A binder for this S-protein homolog from Lamiales had to suit a chemically mixed site: a largely hydrophobic helix beside a region where nonpolar side chains mingle with charged and amide groups. Burying the first kind of group while leaving the second with partners was the problem. All structures and binding outcomes here were computed, and none was measured.

Target sequence: MNSLLKITVLSLVLTMSEALYPKSHVTIADTINGNPITAHCYSVDDDLGTHQLFFQQQFSWTFRYKLIGETRFYCDINTQFGQGKFRVYDNDKLVNQCGLNCVWQVQPNGPCLQLKQGGQSCEPWQ

Starting binder: DSETEELKKLVKALIKIAESMQRKIRKRKKKKANNEEVVEMAEEALAELQSVKEKLKAILEILDEEQ

Predicted complex (target, then binder):
């Protein structure tokens, strides 16, 4: 009896975790037909490393969005056309623009966020 | 016994934690009422936490009957 109850309580704790931290996705896609780009992506808690992307390659990751608290990711992007440090996800402004699946297309003019309502929002190089 | 009392304490604490989380989520839902994505996620989380609380309360009743 108590062993079954303990297993059930553990299962409920895991369910609580899933409810508070829904899965989210961010993608950095190289759409520049030219020299490879680099993207170094990170948050305060995680360093996702530096990735070299050739034309039409992409780097993506999955993380748990914090329903309570703060979630932010940044990428340092370097290309033959420019560079910059970009906030590529947050759980306030950006989640409203792209939802739980945020796709950035890196173009000669800058990284461009695919909007959930359609179209793009591009950031200038820095 | 001591294991049963420890499990009761854990279950009671989890119910209180779930209630605290529901209050925080309701506050965020109200503050971000115009953010459709946040509202939808908040509503889903509130419903899941309510279901978890009801199951925890049922477990607590079982543990009380074993005394």

The binder had two helices joined by a loop. A script chose the changes, making each design from the parent sequence, the best found up to that point.

## Design 1

E37T changed a glutamate that touched target Val95 and Gly99 and paired with Lys116; I59M changed a residue against target Leu5, Thr8 and Val9. Calculations indicated that the pair was neutral toward complex formation, and the parent stayed. Thr37 traded the salt bridge for hydrogen bonds to target Asn96 and Lys116, perhaps an even exchange, while Met59 kept the old contacts.

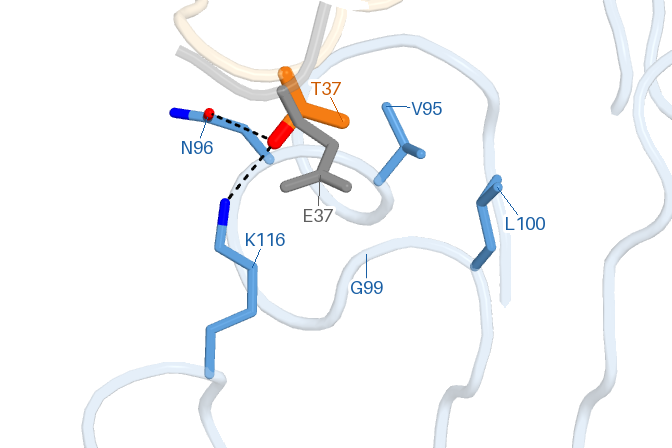
E37T near target Val95, Asn96 and Lys116, with the old side chain gray, the new orange and target residues blue. Only one of the repeated predictions is pictured each time, with dashes for its possible hydrogen bonds; a bond that most other predictions lack is treated as absent in the text.

## Design 2

M21K replaced a methionine against target Met16 and Leu20, and A45K an alanine against target Ala19. In predicted binding, this design was far inferior to the parent and was dropped. No reliable complex emerged, probably because charges suit this nonpolar patch poorly.

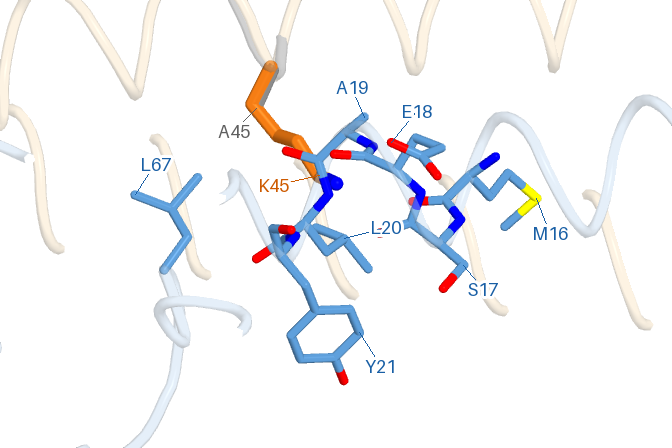
A45K, overlaid on the parent's pose, near target Ala19 and Leu20.

## Design 3

N35Y altered a loop residue that hydrogen-bonded to target Asp92's backbone and touched Asn96; I59V shortened the side chain against target Leu5, Thr8 and Val9. Together they greatly tightened predicted binding, giving a new parent. Tyr35 lay against target Asp92, Lys93 and Asn96, and binder Arg28 gained a salt bridge to Asp92. Val59 retained only target Leu5, so the ring's broader coverage seemed the likelier cause.

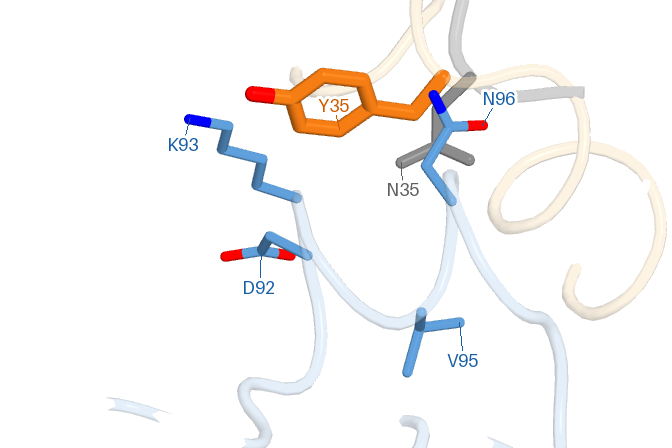
N35Y beside target Asp92, Lys93 and Asn96.

## Design 4

E37D shortened the partner of target Asn96 and Lys116, while E66S replaced a residue grazing target Met1 and Asn2. The pair amounted to a large predicted downgrade and was discarded. Asp37 kept its contacts and Ser66 had no lasting ones. Binder Arg28 lost a hydrogen bond to target Tyr65, but local contacts hardly explained the drop.

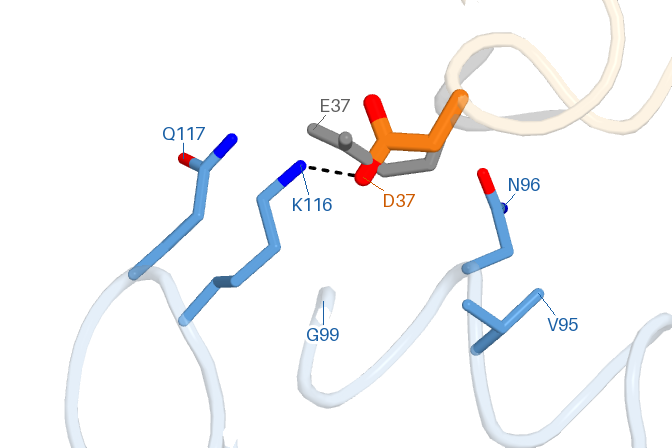
E37D near target Asn96 and Lys116.

## Design 5

I17H changed a residue skimming target Met16, and E36F one whose backbone bonded to target Asn96. The binder bearing both outperformed the parent in the calculations and replaced it. His17 rested against target Met16, possibly improving burial; Phe36 merely kept the backbone bond.

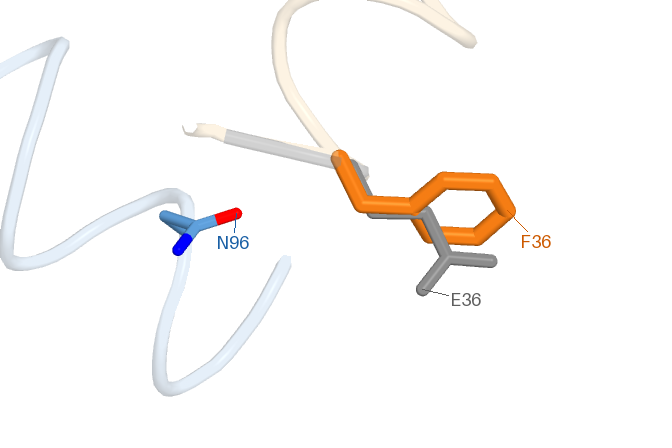
E36F beside target Asn96.

## Design 6

F36E restored glutamate at that backbone contact, and M41I replaced a methionine against target Tyr65, Val95 and Leu100. According to the model, the pair likely diminished binding, so the parent stood. Glu36 still bonded to target Asn96, while Ile41 exchanged target Val95 for Leu67. These contacts offered no clear explanation.

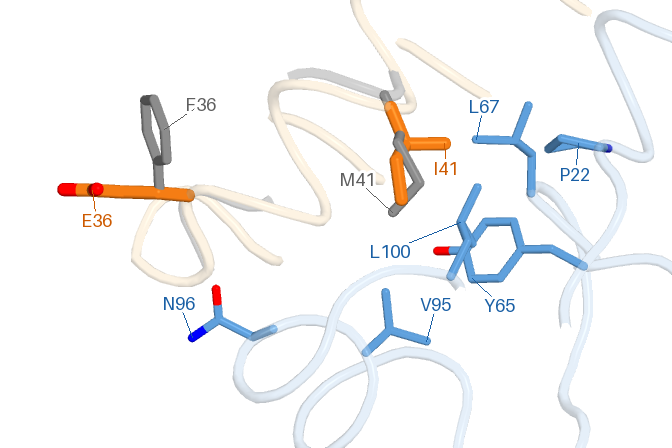
M41I and F36E near target Tyr65, Leu67, Asn96 and Leu100.

## Design 7

M41I returned, at the same position against target Tyr65, Val95 and Leu100, now with A45Q, where alanine scarcely reached target Ala19 and Leu67. Calculations indicated that this combination favored complex formation, and it became the parent. Ile41 contacted target Tyr65 and Leu100, and Gln45 hydrogen-bonded to the backbone of target Ala19 and Leu20. Since M41I had appeared in both a loss and a gain, the amide's reach to those backbone groups plausibly mattered more.

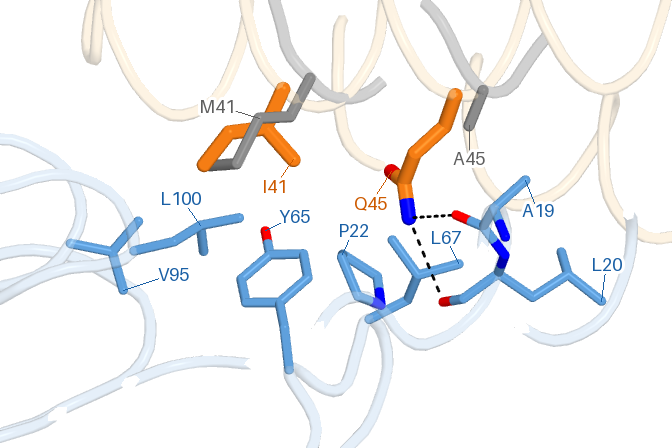
M41I and A45Q near target Ala19, Leu20, Tyr65 and Leu100.

## Design 8

L49K replaced a leucine against target Met16 and Leu20; V59L enlarged a valine grazing target Leu5, Thr8 and Val9. For binding, the design was presumably far inferior, and it was rejected. The model could not place it reliably. Burying lysine's charge seemed the likelier fault, as position 59 had accommodated isoleucine and methionine.

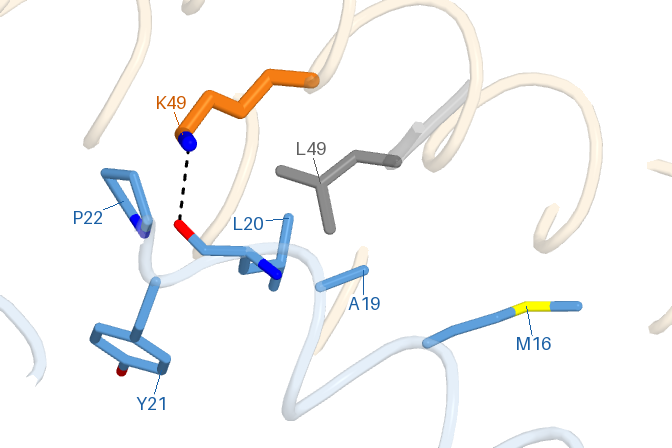
L49K near target Met16 and Leu20.

## Design 9

L10F enlarged a residue just reaching target Val9, and Y35I removed the ring against target Asp92, Lys93 and Asn96. Introduced into the parent, they greatly loosened predicted binding and were not kept. No dependable pose remained; branched, nonpolar isoleucine may have been a poor substitute for tyrosine on that polar surface.

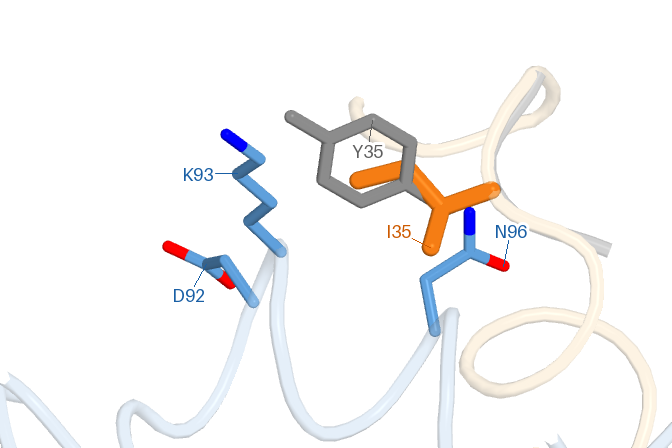
Y35I, overlaid on the parent's pose, near target Asp92, Lys93 and Asn96.

## Design 10

K32F replaced a lysine paired with target Asp92, and L49F the leucine against target Met16 and Leu20. This was a large computed downgrade, leaving the parent in place. Phe49 added target Ala19 and Phe32 still touched target Asp92, but that aspartate lost its salt bridges to binder positions 28 and 32. Extra packing apparently could not compensate.

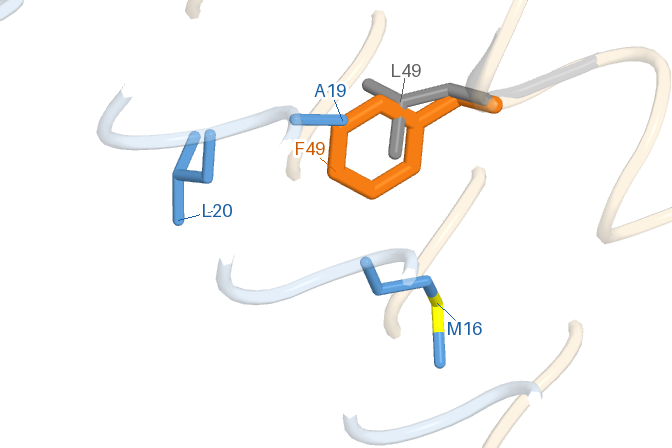
L49F against target Met16, Ala19 and Leu20.

## Design 11

E48Q neutralized a residue against target Thr15 and Ala19, while E66D shortened one grazing target Met1. In the model, this binder performed like the parent, which was retained. Gln48 kept only target Ala19, and Asp66 remained peripheral. Glu48 had formed no salt bridge with the target, so its charge was probably dispensable.

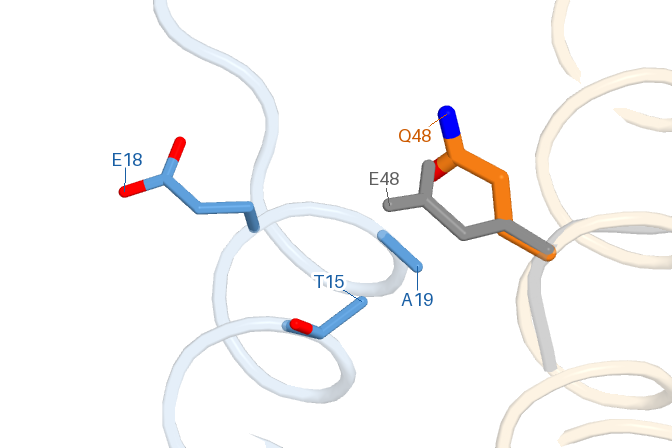
E48Q near target Thr15 and Ala19.

## Design 12

K32E reversed the charge facing target Asp92, and I41N made the contact with target Tyr65 and Leu100 polar. The model suggested greatly diminished binding, and both were dropped. No trustworthy complex was obtained. Repulsion between carboxylates, an amide stranded in a hydrophobic patch, or both could have been responsible.

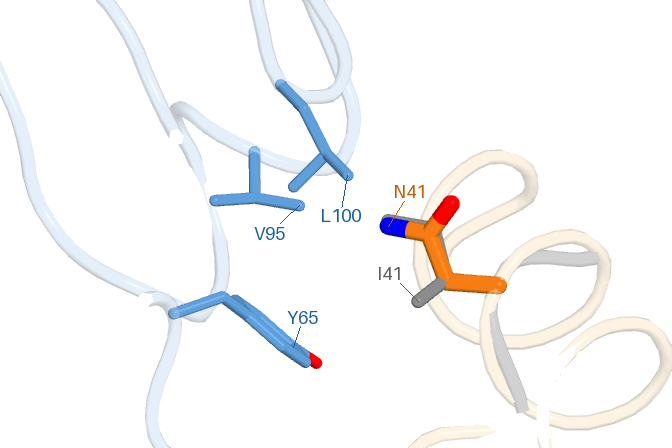
I41N, overlaid on the parent's pose, near target Tyr65, Val95 and Leu100.

## Design 13

L14W enlarged a residue against target Val13 and Met16; V38T added a hydroxyl where valine lightly touched target Tyr65, Asp92, Val95 and their neighbors. Calculations indicated that the pair disfavored complex formation, so the parent stayed. Trp14 found no new partners, and Thr38's backbone bonded to target Asn96. Binder His17 left target Met16 and binder Arg28 lost its salt bridge, suggesting a disturbed fit.

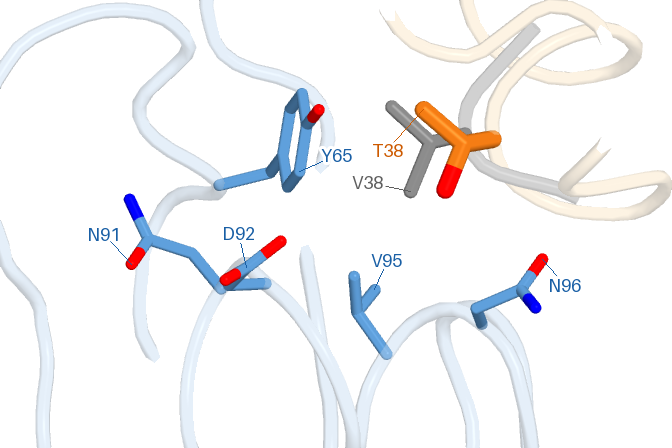
V38T near target Asp92, Val95 and Asn96.

## Design 14

I41L reshaped the side chain against target Tyr65 and Leu100, and L56W enlarged one against target Leu12. The design was predicted to be inferior in binding and was set aside. Leu41 kept its partners, while Trp56 spread across target Val9, Leu12, Val13 and Met16. Its bulk may have displaced neighbors, as binder Leu7 lost target Val9.

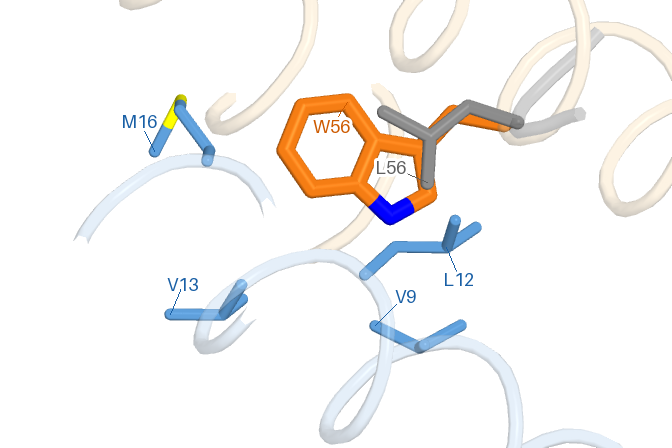
L56W against target Val9, Leu12, Val13 and Met16.

## Design 15

L10F revisited the position near target Val9, with K24L replacing a lysine against target Ile68. These changes preserved predicted binding, and the parent remained. Phe10 reached target Val9 and Val13, whereas Leu24 only brushed target Ile68. This tolerance of Phe10 pointed to Y35I as the main problem in design 9.

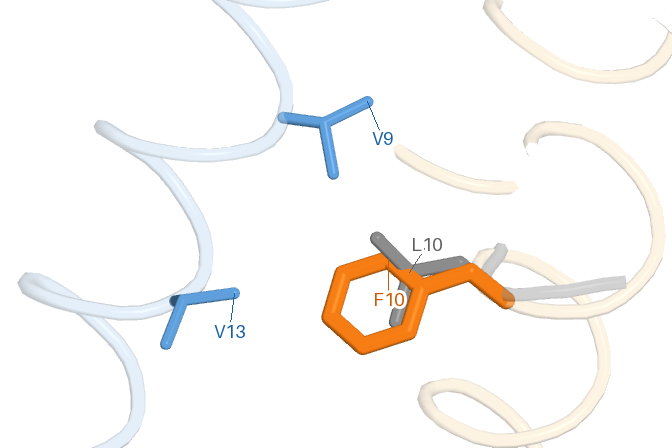
L10F against target Val9 and Val13.

## Design 16

V11F enlarged a residue skimming target Val9, and E37Y replaced the glutamate against target Asn96 and Lys116. The result was a large predicted downgrade and was discarded. Phe11 met target Val9 and Tyr37 kept the old contacts, but binder Leu7, His17 and Ile62 lost contacts with the target helix, possibly through crowding.

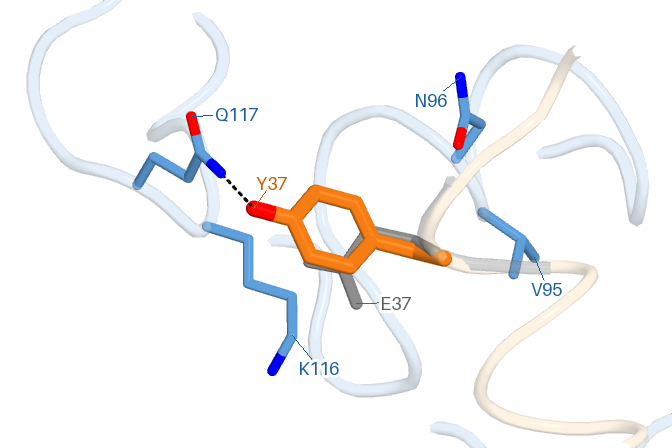
E37Y near target Asn96 and Lys116.

## Design 17

K32R changed the cation paired with target Asp92, and K55Y a lysine lying against target Leu12. This binder fell far short of the parent in the calculations and was rejected. Arg32 kept the salt bridge and Tyr55 added target Thr8. Binder Leu7 and His17 again lost contacts, though the size of the drop remained unexplained.

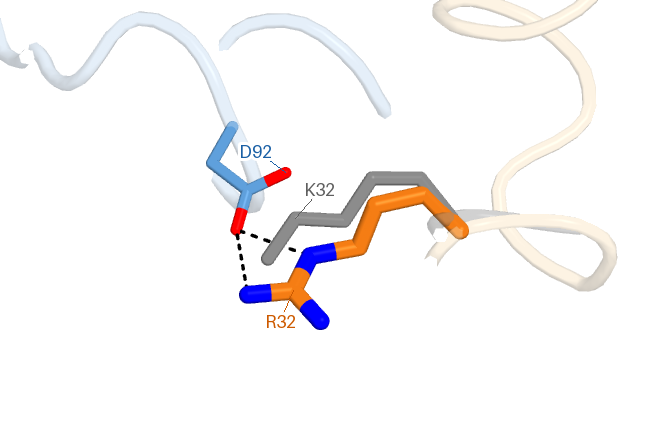
K32R beside target Asp92.

## Design 18

I25V trimmed a residue against target Leu67, and Y35N restored asparagine where tyrosine covered target Asp92, Lys93 and Asn96. By the model's account, binding likely diminished greatly, so the parent stood. Val25 kept its contact. Asn35 hydrogen-bonded to target Asp92 but no longer reached Lys93, and binder Arg28 lost its salt bridge. This mirrored design 3, supporting a role for the ring.

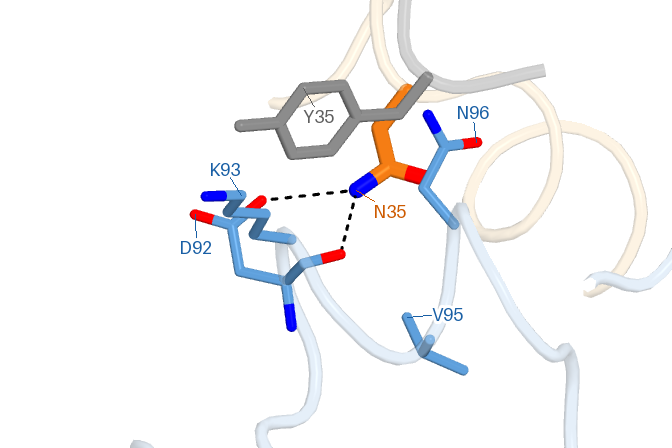
Y35N near target Asp92, Lys93 and Asn96.

## The resulting binder

Design 7 was the best overall, with predicted binding far better than at the start. It carried I17H, N35Y, E36F, M41I, A45Q and I59V.

Final sequence: DSETEELKKLVKALIKHAESMQRKIRKRKKKKANYFEVVEIAEEQLAELQSVKEKLKAVLEILDEEQ

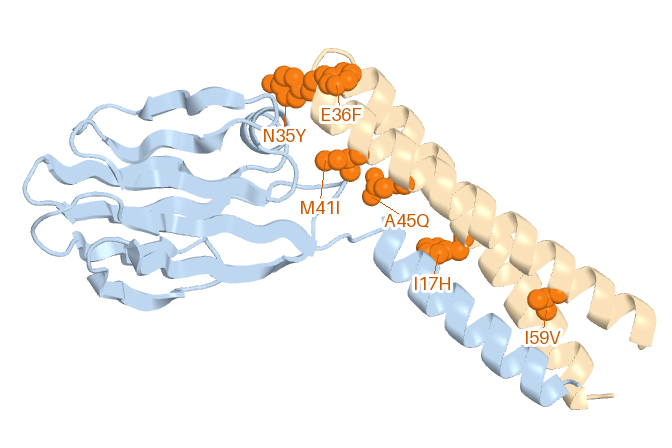
The final complex, with the target pale blue, the binder pale orange and the changed side chains as orange spheres.

Because changes came in pairs, individual preferences remained inferences. Along the target helix from Leu5 to Leu20, the predictions favored aliphatic side chains, including binder Leu7, Leu14, Met21, Leu49, Val52 and Leu56, with His17 against target Met16. They also favored nonpolar Ile41 against target Tyr65 and Leu100, and the amide of Gln45 reaching the target backbone.

In the polar region, they favored binder Arg28 and Lys32 paired with target Asp92, and Tyr35 across target Asp92, Lys93 and Asn96. Binder positions 10, 24 and 48 appeared more permissive. The predictions argued against lysine facing target Met16, Ala19 and Leu20, against tryptophan at binder positions 14 and 56, and against replacing binder Lys32 or Tyr35.